# Mutating a nanobody against a UrcA family protein

The target is a UrcA family protein from Rhizobiales bacterium UBA3134, possibly just one domain of it.

Target sequence: MLVMCLPSVALADREKADMCAVSLQADAKRIYEEVVPSVAASTNIKRIARRQAKLLARAGKIDSANAVASTLQARTCLRLARPGR

Starting nanobody (VHH): QVQLVESGGGLVQAGDSLRLSCAASGRTSSIFSMGWFRQAPGKERERVASINVSTGITDYADSVKGRFTISRDNAKRTLYLQMNTLKPEDTAVYYCAALTYDGDMYWGQGTQVTVSS

Modelled complex:
């Protein structure tokens, strides 16, 4: 249960990322919201973001035609949620 | 360097309105987005509303949509939060925040809002 040791530093990085995300387009915003809670514990944000975008597209919650572009847009803000960034 | 100073907090009754202000000074041209956060006793600080400075695009937490409005006066470099239909759950210290293009985040010292039933 290593995850329980993630501290308030991750919250501060999350606040910065949320301020970046204010102008994300709707699909990118949806991907951002699904992924951002997991970013502090993840070693591969790119893979998680792609996986979540595929799941959202299959559920009809984002446009599959724009999923790659929307994922790239979401990642520009997700990287700010990492510790020490 | 950016300095932020909040004002407008106070004690109000449920159902009242209140307007918070945040005066920004220093290198304000470097600001990418501004926002309001709040922290209630015993809770983690949460984002309330934010605005992209150049585009004016806004975003709100679900708990305040339809009741709160964020806006900015570019000439005065002042951020506002209009809070309508206040509830006891809105009781918190409210913080103004700014994110710069360099990725730096700046905070005010906060203003207390207390909503009694």
């Amino acid at each position: 249960m290593l995850v329980m040791c993630l501290p308030s530093v991750a919250l501060a990085d999350r606040e910065k990322a949320d301020m970046c995300a204010v102008s994300l387009q709707a699909d990118a915003k949806r991907i951002y919201e699904e992924v951002v809670p997991s970013v502090a514990a993840s070693t591969n944000i790119k893979r998680i973001a792609r996986r979540q975008a595929k799941l959202l597209a299959r559920a009809g919650k984002i446009d599959s035609a724009n999923a790659v572009a929307s994922t790239l847009q979401a990642r520009t803000c997700l990287r700010l949620a990492r510790p020490g960034r | 360097q950016v300095q932020l100073v909040e004002s407008g907090g106070g004690l109000v009754q449920a159902g009242d309105s209140l307007r918070l202000s945040c005066a920004a000074s220093g290198r304000t041209s470097s600001i990418f987005s501004m926002g309001w956060f709040r922290q209630a006793p015993g809770k983690e600080r949460e984002r309330v509303a934010s605005i992209n400075v150049s585009t004016g695009i806004t975003d709100y937490a679900d708990s305040v949509k339809g009741r709160f409005t964020i806006s900015r006066d570019n000439a005065k470099r002042t951020l506002y939060l209009q809070m309508n239909t206040l509830k006891p759950e809105d009781t918190a210290v409210y913080y103004c925040a700014a994110l710069t293009y360099d990725g730096d985040m700046y905070w005010g010292q906060g203003t207390q809002v207390t909503v009694s039933s």

The site on the target is mostly helical, taking in Glu15, Lys16, Met19, Cys20, Val22 and Ser23, with the loop residues Leu24 and Gln25 alongside. Numbering runs sequentially along each chain and follows no antibody scheme.

All structures and binding outcomes here are computed, not measured. Each mutant is built on the working design, the best so far, and compared with it.

## G35P + L99W

The nanobody's Gly35, in CDR1, grazes target Met19, while Leu99, in CDR3, rests against target Lys16, Met19 and Cys20. What happens when they become proline and tryptophan?

Predicted binding is much weaker, and no reliable complex emerges. Proline may strain the backbone, or tryptophan may crowd the helix; either could be responsible.

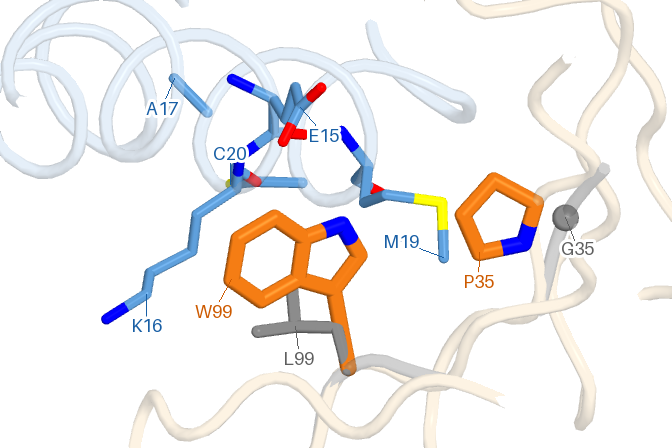
G35P + L99W overlaid on the working design's pose near target Lys16, Met19 and Cys20, with old side chains gray, new ones orange and target residues blue. The close-ups each come from a single predicted structure, whose polar contacts are dashed; the text goes by what most predictions agree on, which may be fewer bonds.

## S33V

Ser33, in CDR1, hydrogen-bonds to the backbone of target Met19. How does valine fare there?

It comes out behind in the prediction. Val33 lies against Met19 but has no hydroxyl to make the bond, which probably explains the decline. The nanobody's Ile57 also loses contact with target Ser23.

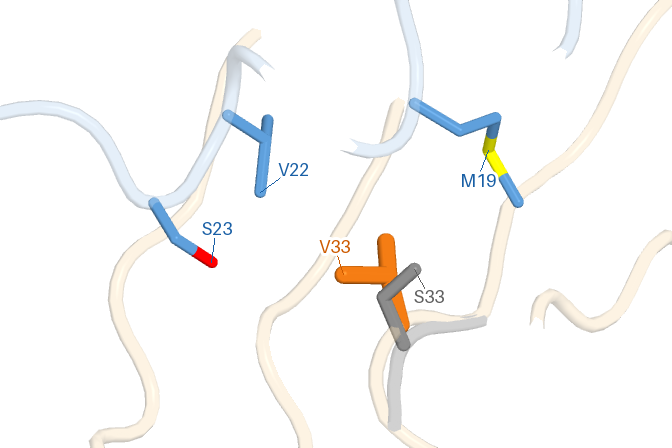
S33V beside target Met19, Val22 and Ser23.

## S33D + G103A

Ser33 bonds to target Met19, and the backbone of Gly103, in CDR3, hydrogen-bonds to target Lys16. What do aspartate and alanine do in their places?

The mutant is predicted to bind far worse. Its placement is too uncertain to read contacts from, and the two mutations cannot be judged separately.

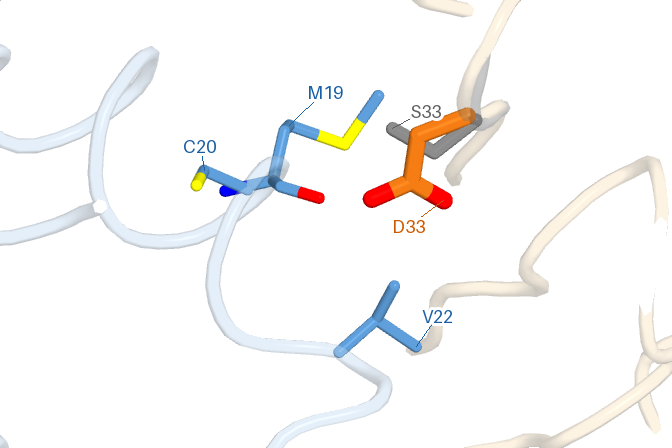
S33D overlaid on the working design's pose near target Met19, Cys20 and Val22.

## S33Y + G103V

What if the same two residues, bonded to target Met19 and Lys16, become tyrosine and valine?

The pair is predicted to be severely damaging, leaving no dependable binding mode. A ring may not fit where serine approaches the target backbone, though Val103 could also contribute.

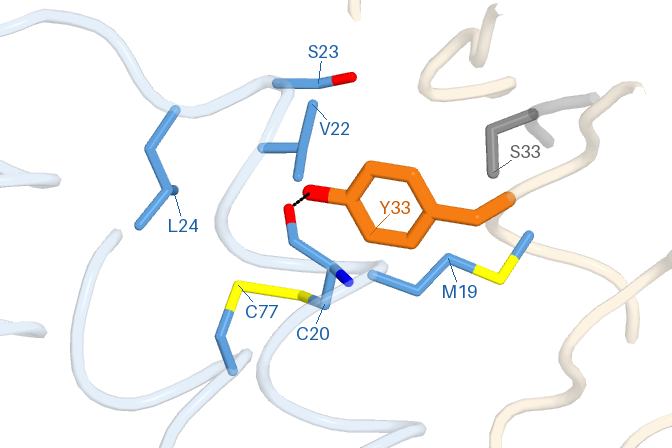
S33Y with target Met19, Cys20, Val22 and Ser23.

## I57R + A98L

Ile57, in CDR2, sits against target Ser23, and Ala98, in CDR3, only brushes target Met19. How do arginine and leucine compare?

Predicted binding is stronger, and this mutant becomes the working design. Arg57 hydrogen-bonds to the backbone of Ser23, while Leu98 still hardly reaches Met19. The nanobody's Phe32 gains contact with Ser23, and its Asp59 moves close to the similarly charged target Glu33. The new bond is a plausible benefit, but the mutations are not tested apart.

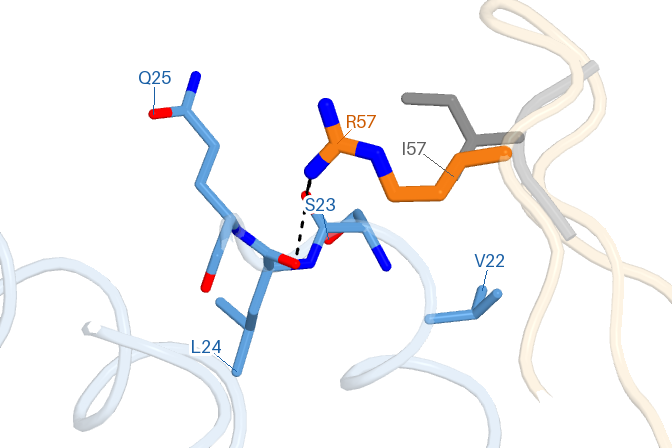
I57R beside target Val22, Ser23, Leu24 and Gln25.

## N52W + A97T

Asn52, in CDR2, now skims target Val22 and Ser23, and Ala97, in CDR3, grazes target Met19. What follows from putting in tryptophan and threonine?

The mutant comes out far behind in the prediction, without a credible docked structure. Both side chains grow, so crowding at either position is possible.

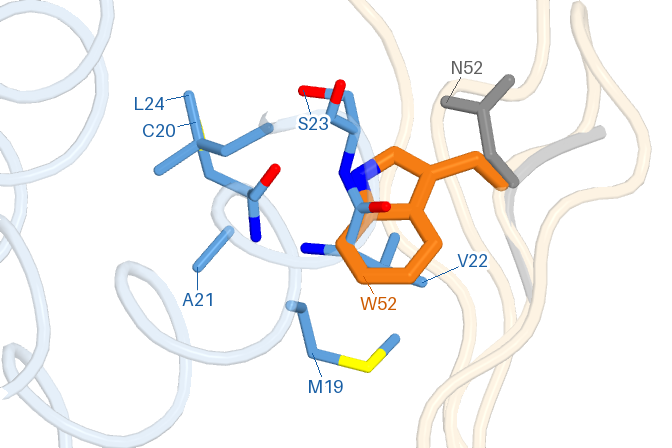
N52W overlaid on the working design's pose near target Val22 and Ser23.

## L98A + G103S

Leu98 has only marginal contact with target Met19, and Gly103 bonds to target Lys16 through its backbone. What is the effect of alanine and serine here?

The pair is predicted to be tolerated, with essentially no change, and is not carried forward. Ala98 is just as marginal, and Ser103 keeps the backbone bond. This suggests that neither leucine nor glycine is essential.

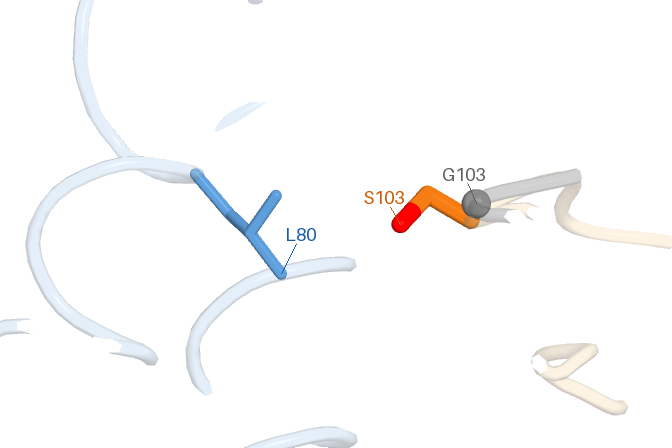
G103S near target Leu80.

## R57A

Arg57 hydrogen-bonds to the backbone of target Ser23. What does alanine do in its place?

This mutant is predicted to bind worse. Ala57 merely brushes target Val22, and the nanobody's Phe32 loses its contact with Ser23. As a lone mutation, it shows that arginine contributes in the model, probably through its reach and hydrogen bonding.

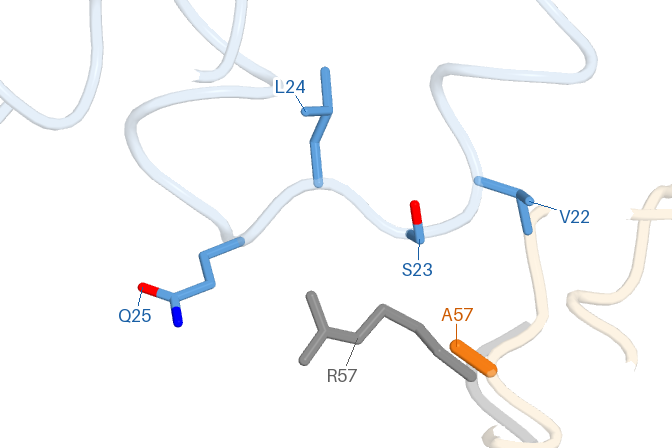
R57A with target Val22, Ser23, Leu24 and Gln25.

## N52H + R57I

Asn52 lightly touches target Val22 and Ser23, while Arg57 bonds to Ser23. How do histidine and isoleucine perform?

Predicted binding is about level, so the working design stays. His52 settles against Val22 and Ser23, Ile57 only skims Val22, and the nanobody's Asp59 gains packing with target Lys29. The ring's added contact may offset the lost hydrogen bond.

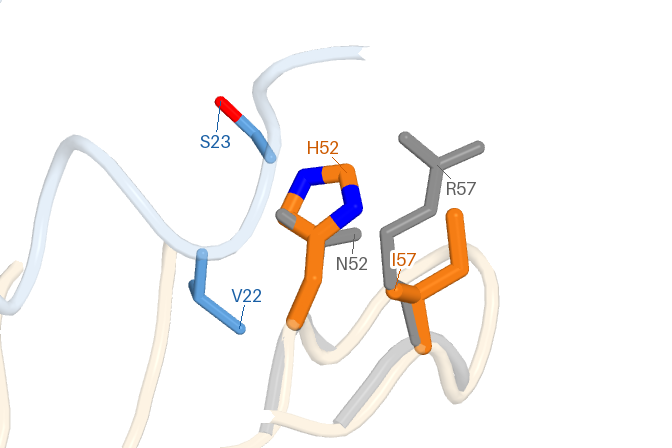
N52H + R57I near target Val22 and Ser23, with the working design overlaid on the mutant's pose.

## A97E

Ala97 makes slight contact with target Met19. What happens with glutamate there?

Predicted binding is far weaker, and the nanobody has no well-defined position on the target. A longer, charged side chain probably suits this spot beside a nonpolar methionine poorly, and it might also disturb the base of CDR3.

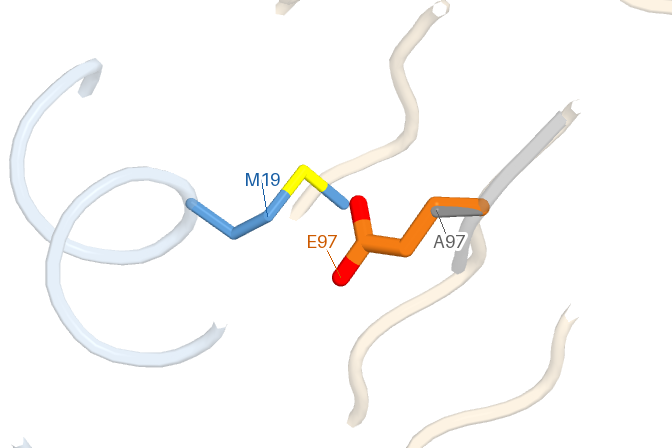
A97E overlaid on the working design's pose near target Met19.

## N52F

Asn52 sits just within reach of target Val22 and Ser23. How does phenylalanine compare?

The mutation is predicted to be advantageous and joins the working design. Phe52 packs against both residues. A flat, nonpolar ring likely covers this patch better than a short amide, in keeping with the contacts that histidine makes.

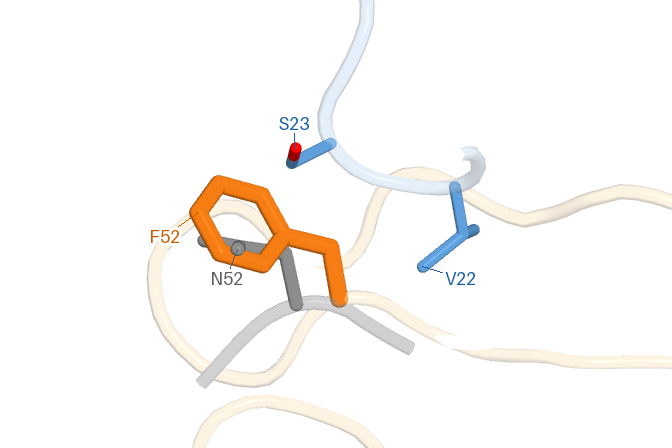
N52F beside target Val22 and Ser23.

## G35L + F52Y

Gly35 grazes target Met19, and Phe52 covers target Val22 and Ser23. What comes of changing them to leucine and tyrosine?

The mutant is predicted to bind much worse, with no trustworthy complex. Leucine may overfill the space beside Met19, but the pairing leaves open whether tyrosine's hydroxyl also does harm.

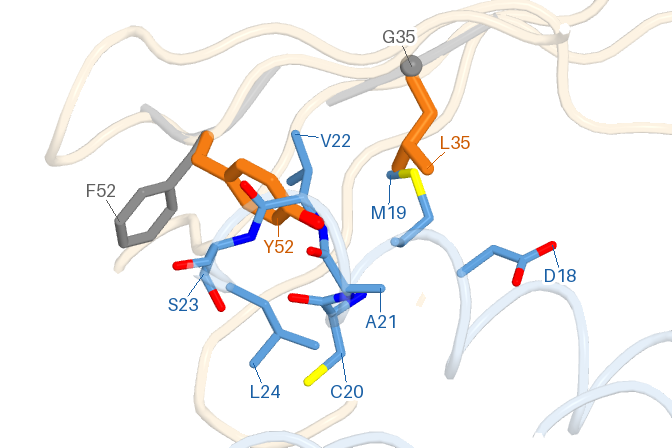
G35L + F52Y overlaid on the working design's pose near target Met19, Val22 and Ser23.

## L98A + G103R

Leu98 scarcely meets target Met19, and Gly103 has its backbone bond to target Lys16. What do alanine and arginine bring?

This mutant comes out ahead in the prediction and becomes the working design. Ala98 remains peripheral, while Arg103 keeps the bond and extends to target Leu80. A like-charge approach between the nanobody's Arg47 and target Lys29 also disappears. Arginine's long aliphatic stem may add useful packing, since L98A + G103S brings no predicted gain, but G103R is not tested alone.

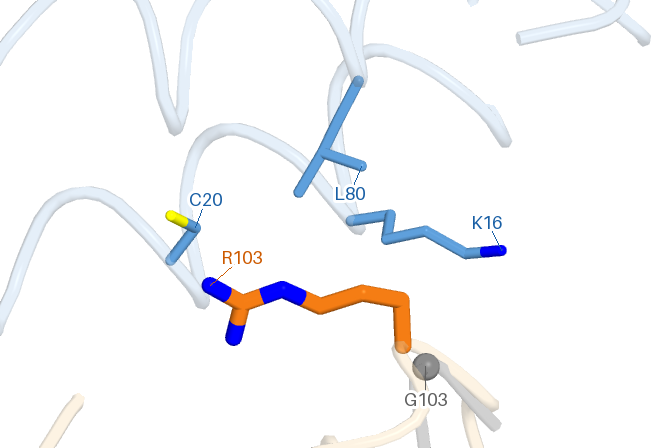
G103R with target Lys16, Cys20 and Leu80.

## S33D

Ser33 still hydrogen-bonds to the backbone of target Met19. How does aspartate fare by itself?

Predicted binding is weaker. Asp33 lies against Met19 and Val22 without the bond, probably because a carboxylate, like valine, cannot donate one. Elsewhere, the nanobody's Glu44 and Arg47 gain contacts with target Leu11 and Asp18, respectively. Its Arg57 loses target Leu24, and its Asp59 moves away from target Glu33.

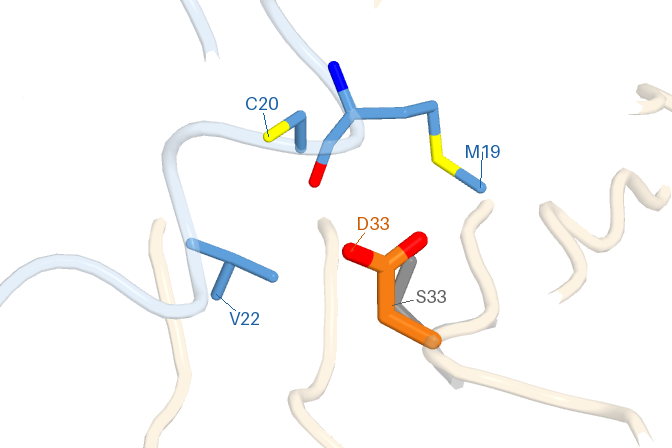
S33D beside target Met19, Cys20 and Val22.

## G35N + L99N

Gly35 is at the fringe of target Met19, and Leu99 spans target Lys16, Met19 and Cys20. What if both become asparagine?

The pair is predicted to be highly damaging, and no convincing complex forms in the model. Polar amides may be poor partners for this largely nonpolar patch, though their separate effects are unknown.

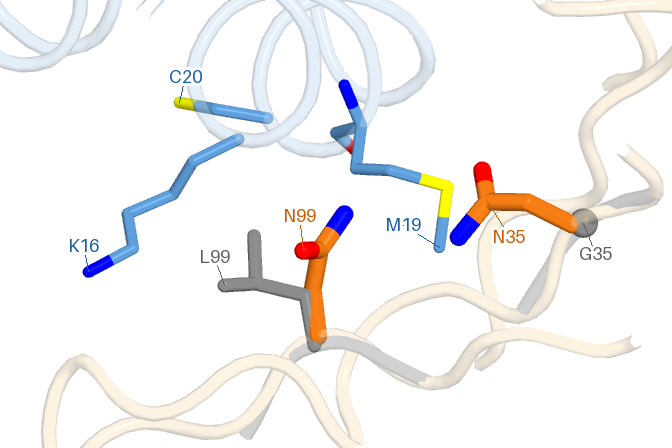
G35N + L99N overlaid on the working design's pose near target Lys16, Met19 and Cys20.

## G35I + I51Q

Gly35 brushes target Met19, and Ile51, in CDR2, brushes target Val22. How do isoleucine and glutamine do?

The mutant falls far behind in the prediction, with its docking unresolved. Such light contacts explain little. Position 35 may lack room for a side chain, or Gln51 may unsettle the nanobody's own packing.

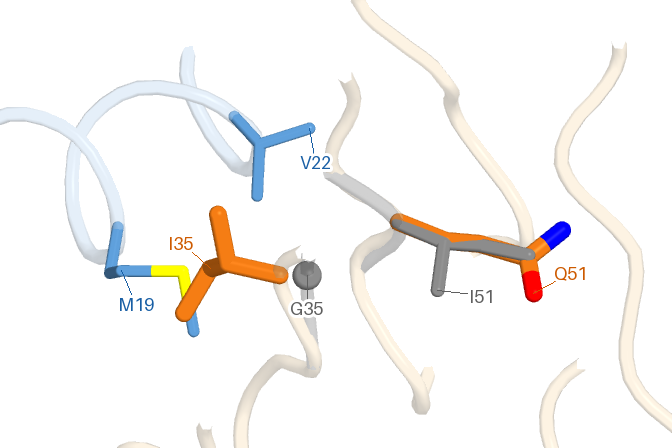
G35I + I51Q overlaid on the working design's pose near target Met19 and Val22.

## L99F

Leu99 lies across target Lys16, Met19 and Cys20. What does phenylalanine do there?

Predicted binding is much weaker. The nanobody shifts on the target, and Phe99 retains only Met19 of those three partners. Both side chains are nonpolar, so shape is the likely issue.

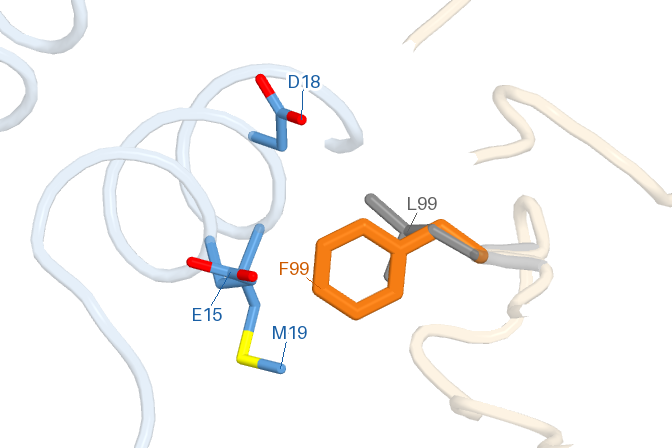
L99F near target Glu15, Asp18 and Met19, with the working design overlaid on the mutant's pose.

## What the predictions favor against this target

The best design carries N52F + I57R + G103R, with position 98 back at alanine. It is predicted to bind far better than the starting nanobody, and its interface is modelled with confidence.

Final sequence: QVQLVESGGGLVQAGDSLRLSCAASGRTSSIFSMGWFRQAPGKERERVASIFVSTGRTDYADSVKGRFTISRDNAKRTLYLQMNTLKPEDTAVYYCAALTYDRDMYWGQGTQVTVSS

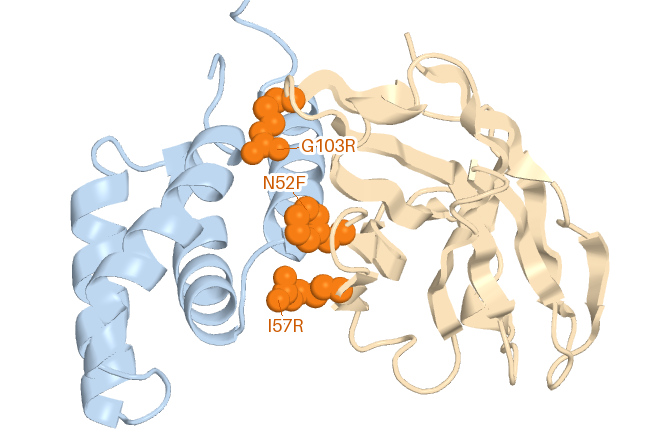
The final complex, with the target pale blue, the nanobody pale orange and side chains that differ from the start as orange spheres.

The modelled interface centers on target Met19. The nanobody's Phe37, Leu99 and Met105 pack against it, and Ser33 bonds to its backbone. The predictions favor a small hydrogen-bond donor at 33 and leucine's branched, nonpolar shape at 99.

Around this center, they favor a phenyl ring at 52 over target Val22 and Ser23, and arginine at 57, which bonds to Ser23 and reaches Leu24 and Gln25. Arginine at 103 keeps the backbone bond to target Lys16 and adds Leu80, though its own contribution is inferred. Salt bridges from the nanobody's Arg45 to target Glu15 and from Asp59 to target Lys29 persist but go untested, as does the packing by Phe32, Phe37, Ser50, Met105 and Trp107.

The predictions argue against valine or aspartate at 33, alanine at 57, glutamate at 97 and phenylalanine at 99. Keeping Gly35 also looks prudent: every mutant that replaces it is predicted to bind far worse, although each carries a second mutation.